# Side-chain replacements in a nanobody designed against a DUF302 protein

The nanobody covered a largely helical surface of a DUF302 domain-containing protein from Actinomycetota, where charged side chains lay among hydrophobic ones. All structures and changes in binding described here came from computer prediction, and none was measured in the laboratory.

Target sequence: MEAIEKFVDGDIATVEPRVREELVKRGFGVLTEIDVAATLKAKIGVERNPLKILGACNPGFANRALEADPTVALMMPCNVVLSQEGNQVRISAVDPTMMMDSPGMKALADEAVELLRAAVSAV

Starting nanobody: QVQLVESGGSLVQPGGSLRLSCAASGRTSNILLMGWFRQAPGKEREFVAAITWIIGSTNYADSAKGRFTLSRDNTKNTVYLQMNSLKPDDTAVYYCAALVVLRRYDEYETSYYWGQGTQVTVSS

A model of the two together, with the target as the first chain:
Amino acid sequence: MEAIEKFVDGDIATVEPRVREELVKRGFGVLTEIDVAATLKAKIGVERNPLKILGACNPGFANRALEADPTVALMMPCNVVLSQEGNQVRISAVDPTMMMDSPGMKALADEAVELLRAAVSAV
Amino acid sequence: QVQLVESGGSLVQPGGSLRLSCAASGRTSNILLMGWFRQAPGKEREFVAAITWIIGSTNYADSAKGRFTLSRDNTKNTVYLQMNSLKPDDTAVYYCAALVVLRRYDEYETSYYWGQGTQVTVSS
């Protein structure tokens, strides 16, 4: 699966606020978050590099996608993953057009992709 | 390439209402969204509201939710910000903004275009 991706110098604590700000400016609210490293340490005692998952949602797109195909809910919200890799944070998001195969949704999905890509690019 | 012209800024009393407008002209075909930012004296420019162009979804900063409504007129490439229940903290220069896709080389690029700003003052 092709993802939207960027590496940004710094740590997750510094990068995450910028990611949230750029997402909101482009119409994506953050609905959920998972601190994977903290969760794995708490649950099974595993140490790993920091990794955090943000569930981003553009409500207009989400509503239209659900009207077209309710099973899209299995792939929602759009995850934006922050992974610590040395002195950089890898920011990754799934291209939502890879999950939508409907001709009537193409313009909307393309705009959603462009907005999400613009948010990641601006961090 | 994109020109943005704001209007509607004024002095109003607390609790009052005001409507800002912004018209886009020039190369408007690559606009992803339009909206409003504001800047109070001595503070950084902050996001207020935006509408995504094709999807038509609006998004608001927490400080604007419930009081401000963003809408658009598709036939005129114009967005409006209806501001109700205004507070002294809303005093700022309000800037219209358009996010535009620019595609350079192999790298993806977008940029904001800005209007000149319109002053909103909320005072007794």
């Amino acid at each position: 699966m092709e993802a939207i991706e960027k590496f940004v110098d710094g740590d997750i604590a510094t990068v995450e606020p910028r990611v949230r700000e750029e997402l909101v400016k482009r119409g994506f609210g953050v609905l959920t978050e998972i601190d994977v490293a903290a969760t794995l340490k708490a649950k099974i005692g595993v140490e790993r590099n920091p990794l955090k998952i943000l569930g981003a949602c553009n409500p207009g797109f989400a509503n239209r996608a659900l009207e077209a195909d309710p099973t899209v809910a299995l792939m929602m919200p759009c995850n934006v993953v922050l992974s610590q890799e040395g002195n950089q944070v890898r920011i990754s998001a799934v291209d939502p057009t890879m999950m939508m195969d409907s001709p009537g949704m193409k313009a909307l999905a393309d705009e959603a992709v462009e907005l999400l890509r613009a948010a990641v690019s601006a961090v | 390439q994109v020109q943005l012209v704001e209007s509607g800024g004024s002095l109003v009393q607390p609790g009052g209402s005001l409507r800002l407008s912004c018209a886009a002209s020039g190369r408007t075909s690559n606009i992803l969204l339009m909206g409003w930012f504001r800047q109070a004296p001595g503070k950084e420019r902050e996001f207020v509201a935006a509408i995504t162009w094709i999807i038509g979804s609006t998004n608001y900063a927490d400080s604007a939710k419930g009081r401000f409504t963003l809408s658009r007129d598709n036939t005129k490439n114009t967005v409006y910000l209806q501001m109700n229940s205004l507070k002294p903290d809303d005093t700022a220069v309000y800037y219209c903004a358009a996010l535009v896709v620019l595609r350079r080389y192999d790298e993806y690029e977008t940029s904001y275009y800005w209007g000149q700003g319109t002053q909103v003052t909320v005072s007794s």

Residues are numbered sequentially along each chain, without an antibody numbering scheme. In the starting model, nanobody CDR2 lay against target F61, L108, E111 and L115. CDR1 reached target E114 and L115, CDR3 reached E114 and A118, and framework residues F37 and F47 covered target K25. Each mutant carried one replacement and was compared with the baseline, the best design up to that point.

## T52Q in CDR2

The T52Q mutant was predicted to bind much more weakly than the starting design and was set aside. Nanobody T52 had rested against target L115, whereas the mutant could not be placed on the target with confidence. The longer glutamine may not have fitted the space occupied by the compact threonine.

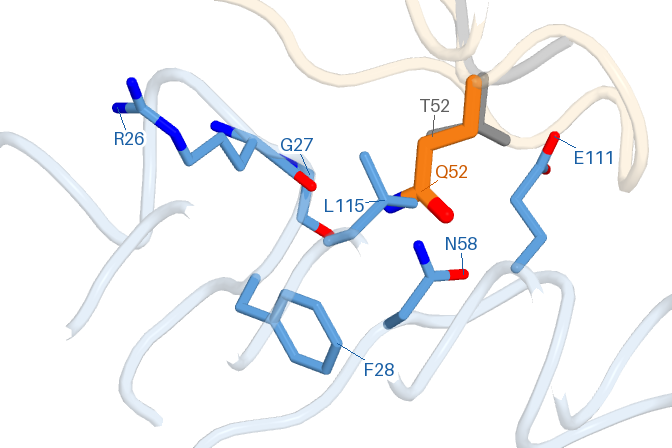
T52Q overlaid on the baseline pose near target E111 and L115, with the old side chain in gray, the new one in orange and target residues in blue. Dashes in these pictures mark polar contacts in a single prediction; only those that persist from model to model count as bonds in the text.

## L32G in CDR1

L32G scored far below the baseline. The leucine had lain against target E114 and L115, and the glycine mutant gave no reliable binding pose. Removing the side chain probably took away a hydrophobic contact and may also have loosened the loop.

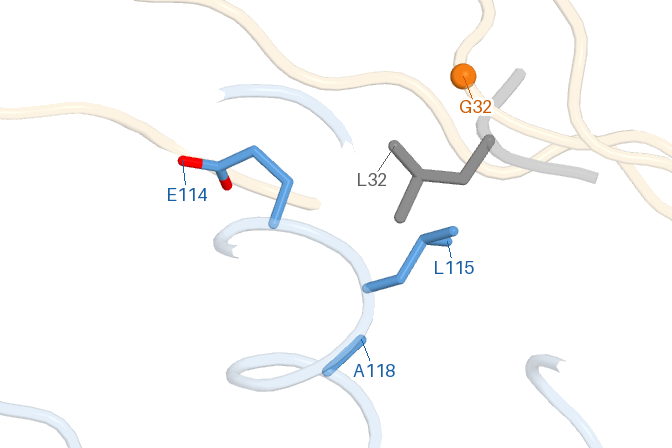
L32G beside target E114, L115 and A118.

## L33F in CDR1

L33F was expected to reduce affinity sharply. Nanobody L33 had only grazed target K25, R26 and L115, yet with phenylalanine the model no longer settled on a trustworthy complex. Such light contacts did not explain the loss, although the rigid ring may have crowded its neighbors.

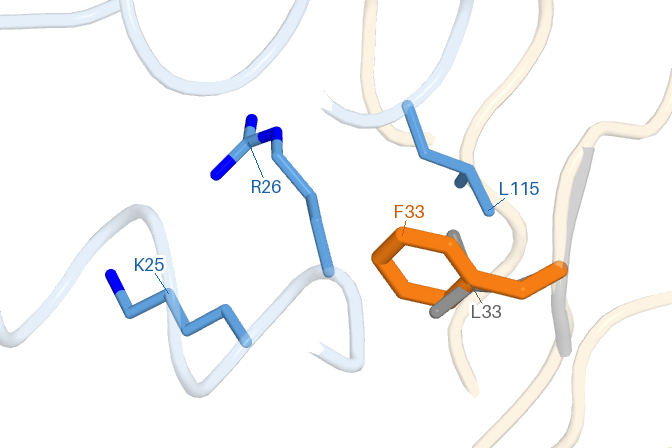
L33F overlaid on the baseline pose near target K25, R26 and L115.

## L99D in CDR3

The L99D mutant was predicted to bind more tightly and became the baseline. The leucine had made only marginal contact with target R26, L115 and A118, whereas the aspartate formed a salt bridge with R26. Giving this arginine an oppositely charged partner was the likely source of the gain.

The surrounding interface also shifted. Nanobody L33 settled against target L115, and T52 gained contact with target F61 and a hydrogen bond to E111. Nanobody I54 drew away from target A107, and I55 from G60 and A112.

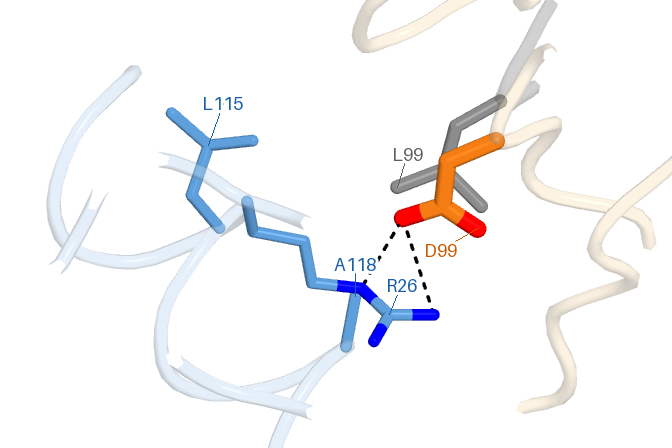
L99D with target R26, L115 and A118.

## T52Q in CDR2, revisited

Added to the design carrying D99, T52Q greatly underperformed the baseline in silico. The threonine had by then been touching target F61 and L115 while hydrogen-bonding to E111, and the mutant again lacked a dependable pose. Glutamine can also form hydrogen bonds, so its length and shape were the more likely problem.

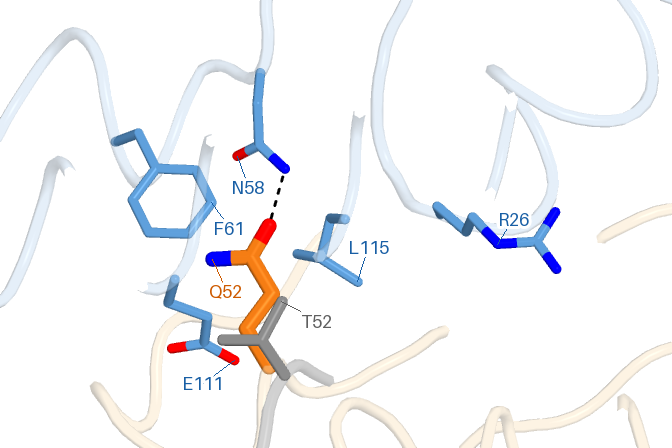
T52Q with target F61, E111 and L115.

## R104Y in CDR3

R104Y was predicted to bind worse than the baseline. Nanobody R104 had formed a salt bridge with target E114, but the neutral tyrosine made no persistent contact with the target. Nanobody F47 also lost contact with target V24, and Y108 no longer lay against E114, while T110 gained contact with A122. Loss of the charge pair was the simplest explanation.

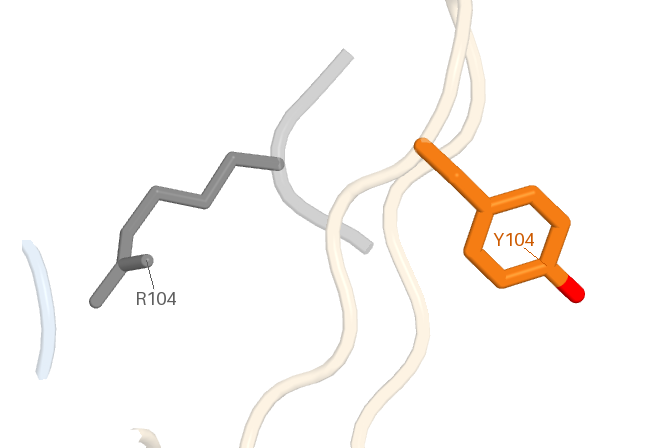
R104Y with the baseline overlaid on the mutant pose, and no target residue near enough to be drawn.

## Y108R in CDR3

The Y108R mutant scored far below the baseline. The tyrosine had stretched along a target helix, touching E114, R117, A118 and S121, and no credible pose was found with arginine. A flexible, charged chain was probably a poor substitute for the broad ring, particularly beside the positive charge of target R117.

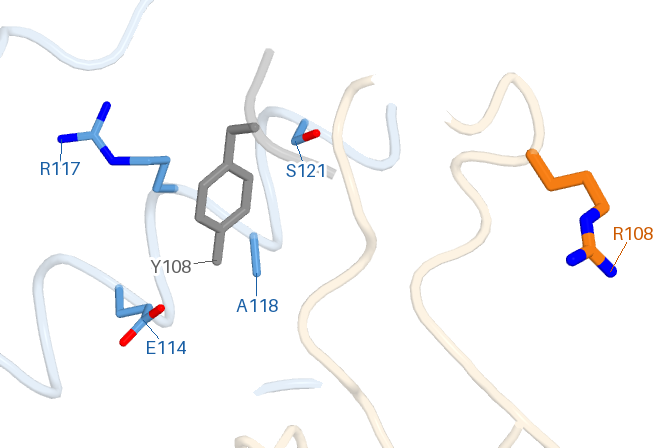
Y108R overlaid on the baseline pose near target E114, R117, A118 and S121.

## L32Y in CDR1

L32Y was predicted to bind far more weakly. The leucine had rested on target E114 and L115, and the placement of the tyrosine mutant was uncertain. Together with L32G, this suggested a site suited to a medium-sized aliphatic side chain, which glycine left unfilled and tyrosine overfilled.

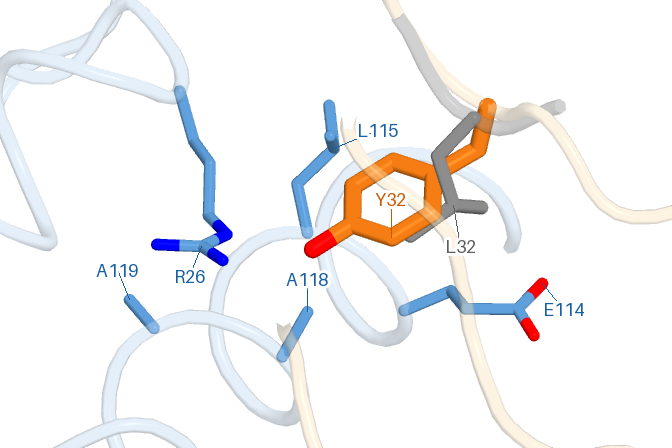
L32Y overlaid on the baseline pose near target R26, E114, L115 and A118.

## R104M in CDR3

Replacing R104 with methionine was expected to reduce affinity. The salt bridge to target E114 disappeared with no lasting contact in its place, and nanobody Y112 lost contact with target R26. Methionine is long and flexible like arginine, so the result pointed to the missing charge.

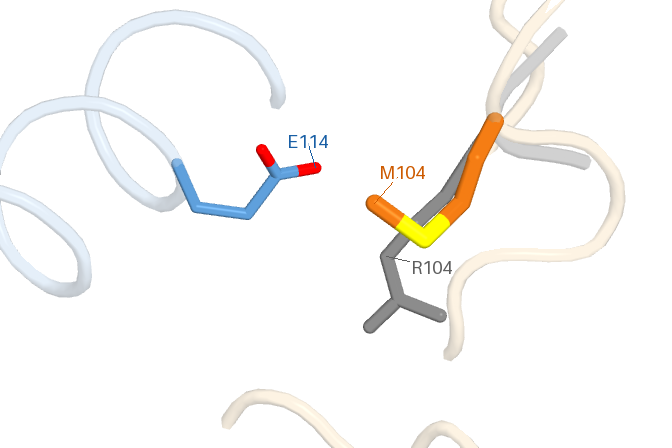
R104M with target E114.

## Y108S in CDR3

Y108S underperformed the baseline in silico by a wide margin. The tyrosine had covered target E114, R117, A118 and S121, whereas the serine mutant had no well-defined pose. Serine retained a hydroxyl group but was presumably too small to span this stretch of helix, which again implicated the ring.

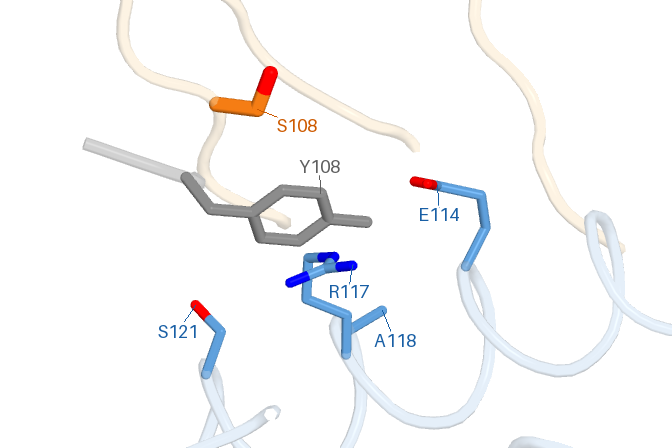
Y108S with target E114, R117, A118 and S121.

## N59R in CDR2

The N59R mutant was predicted to bind much worse. The asparagine had sat against target G27, in a loop, and the arginine mutant could not be positioned reliably. Because glycine has no side chain, this contact lay close to the target backbone and may have left little room for arginine. Repulsion from nearby target K25 and R26 could also have contributed.

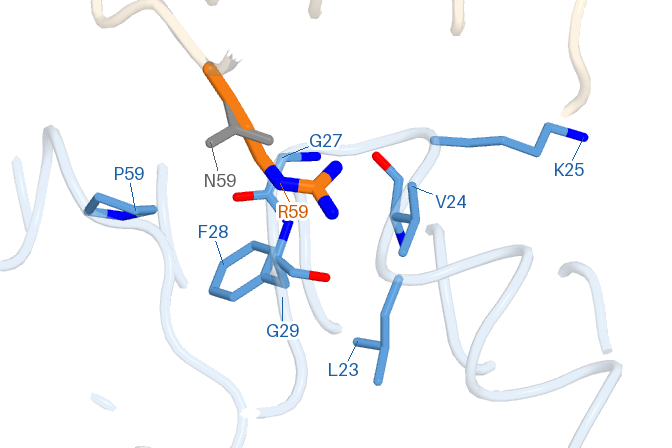
N59R overlaid on the baseline pose near target V24, K25, G27 and F28.

## R104G in CDR3

R104G scored below the baseline. The glycine made no consistent target contact in place of the salt bridge to E114, and nanobody L33 lost contact with target L115. Aromatic, flexible and minimal replacements had thus all fared worse here, consistent with a preference for positive charge.

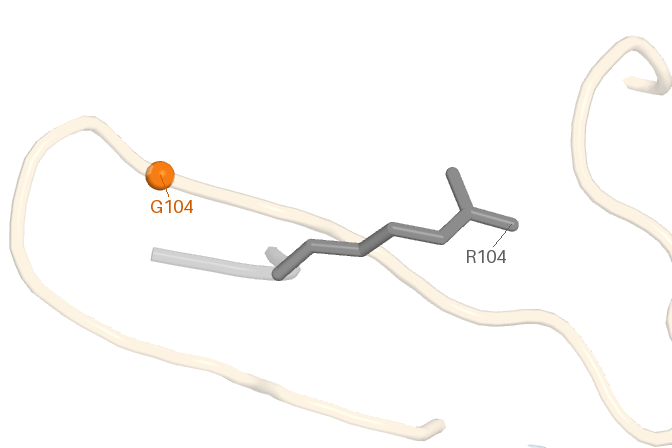
R104G with the baseline overlaid on the mutant pose, and no target residue within drawing range.

## W53R in CDR2

W53R was expected to enhance affinity and was carried forward with L99D. Both tryptophan and arginine hydrogen-bonded to target E111 through their backbone, so the direct contacts did not explain the gain. A positive charge near this glutamate may have helped, although no salt bridge was seen.

Elsewhere, nanobody N59 regained a hydrogen bond to the backbone of target V24, and F47 moved from target V24 to K25. Nanobody L33 lost contact with target L115, as did T52 with F61.

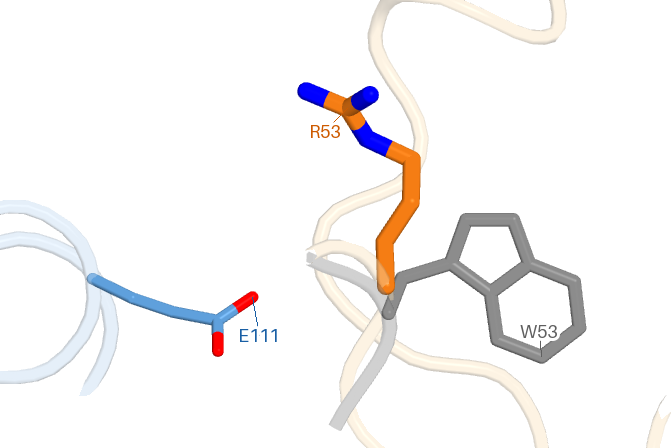
W53R with target E111.

## Y108R in CDR3, revisited

In the design carrying R53 and D99, Y108R was predicted to bind much more weakly than the baseline. The tyrosine had hydrogen-bonded to target E114 and lain against R117 and A118. The arginine formed a salt bridge with E114 and still touched R117, but no longer covered A118.

Nanobody R104 lost its own salt bridge to E114, and N59 lost its hydrogen bond to the target V24 backbone, while T52 regained contact with F61. The new charge pair therefore appeared to displace an existing one, at the cost of the ring's surface contact.

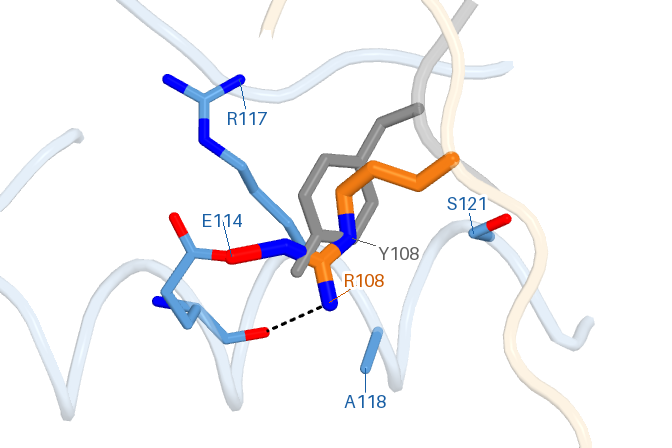
Y108R with target E114, R117, A118 and S121.

## Y112W in CDR3

The Y112W mutant outperformed the baseline in silico and replaced it. The tyrosine had only brushed target K25 and R26, whereas the tryptophan lay against K25. The larger ring probably covered the aliphatic part of the lysine more fully. A hydrogen bond between nanobody S57 and target N58 was lost without cancelling the gain.

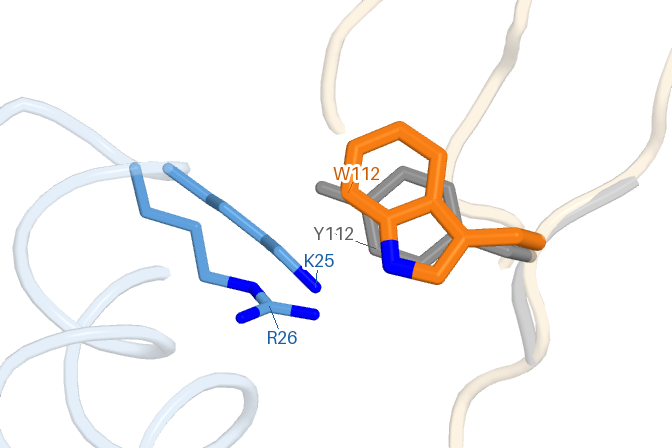
Y112W with target K25 and R26.

## T110P in CDR3

T110P was expected to reduce affinity substantially and was not retained. The threonine had touched target A118, and the proline extended this contact to S121 and A122. Nanobody S57 regained its hydrogen bond to target N58, and Y108 formed one to the backbone of E114, but R104 lost its salt bridge.

That loss had been less costly in the R104 mutants, so the contacts only partly explained the outcome. Proline restricts the backbone and may have distorted CDR3.

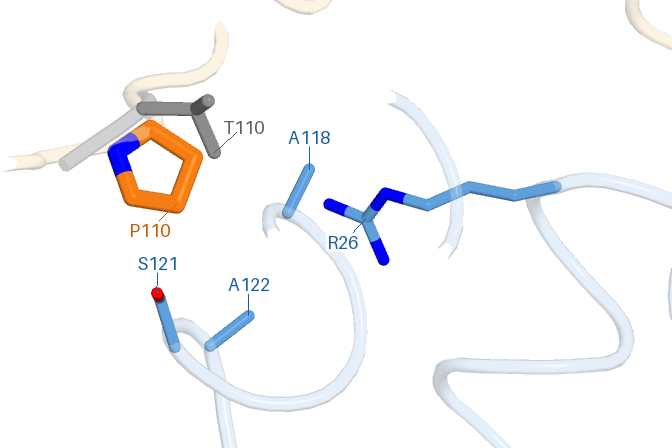
T110P with target R26, A118, S121 and A122.

## Final design

The best design combined W53R, L99D and Y112W. It scored far above the starting nanobody, and its interface was predicted with confidence.

Final nanobody: QVQLVESGGSLVQPGGSLRLSCAASGRTSNILLMGWFRQAPGKEREFVAAITRIIGSTNYADSAKGRFTLSRDNTKNTVYLQMNSLKPDDTAVYYCAADVVLRRYDEYETSWYWGQGTQVTVSS

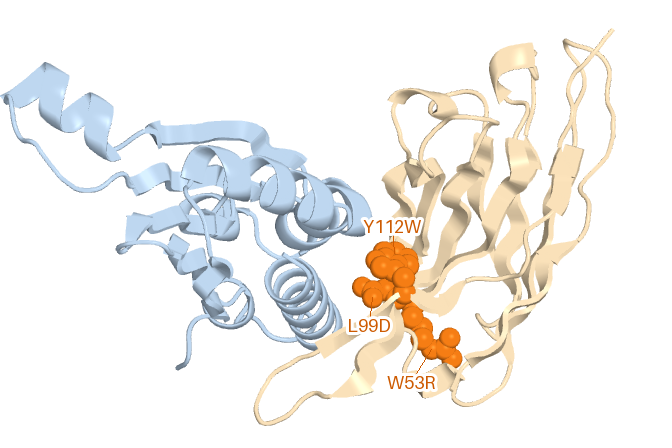
The final complex, with the target in pale blue, the nanobody in pale orange and the side chains that differ from the start as orange spheres.

## What the predictions favored at this surface

The predictions favored charge pairing on both sides of the site, with aspartate at nanobody position 99 for target R26 and arginine at 104 for target E114. They also favored broad aromatic side chains: tyrosine at 108 along target E114, R117 and A118, and tryptophan at 112 against target K25. Framework residues F37 and F47 also covered that lysine, but were not varied.

Target E111 anchored CDR2 through hydrogen bonds with nanobody T52 and the backbone of residues 53 to 55, and arginine was preferred to tryptophan at 53. Nanobody I55, also untested, supplied hydrophobic contact with target F61, A107 and L108. Close-fitting positions favored their original, modestly sized side chains: nanobody L32 and T52 against target L115, L33 beside R26, and N59 at V24 and G27.

The changes to avoid were added bulk at those close-fitting positions, removal of the side chain at 32, loss of the charge at 104 or the ring at 108, and proline at 110. A new salt bridge or a wider contact did not improve predicted binding when it came at the expense of established interactions.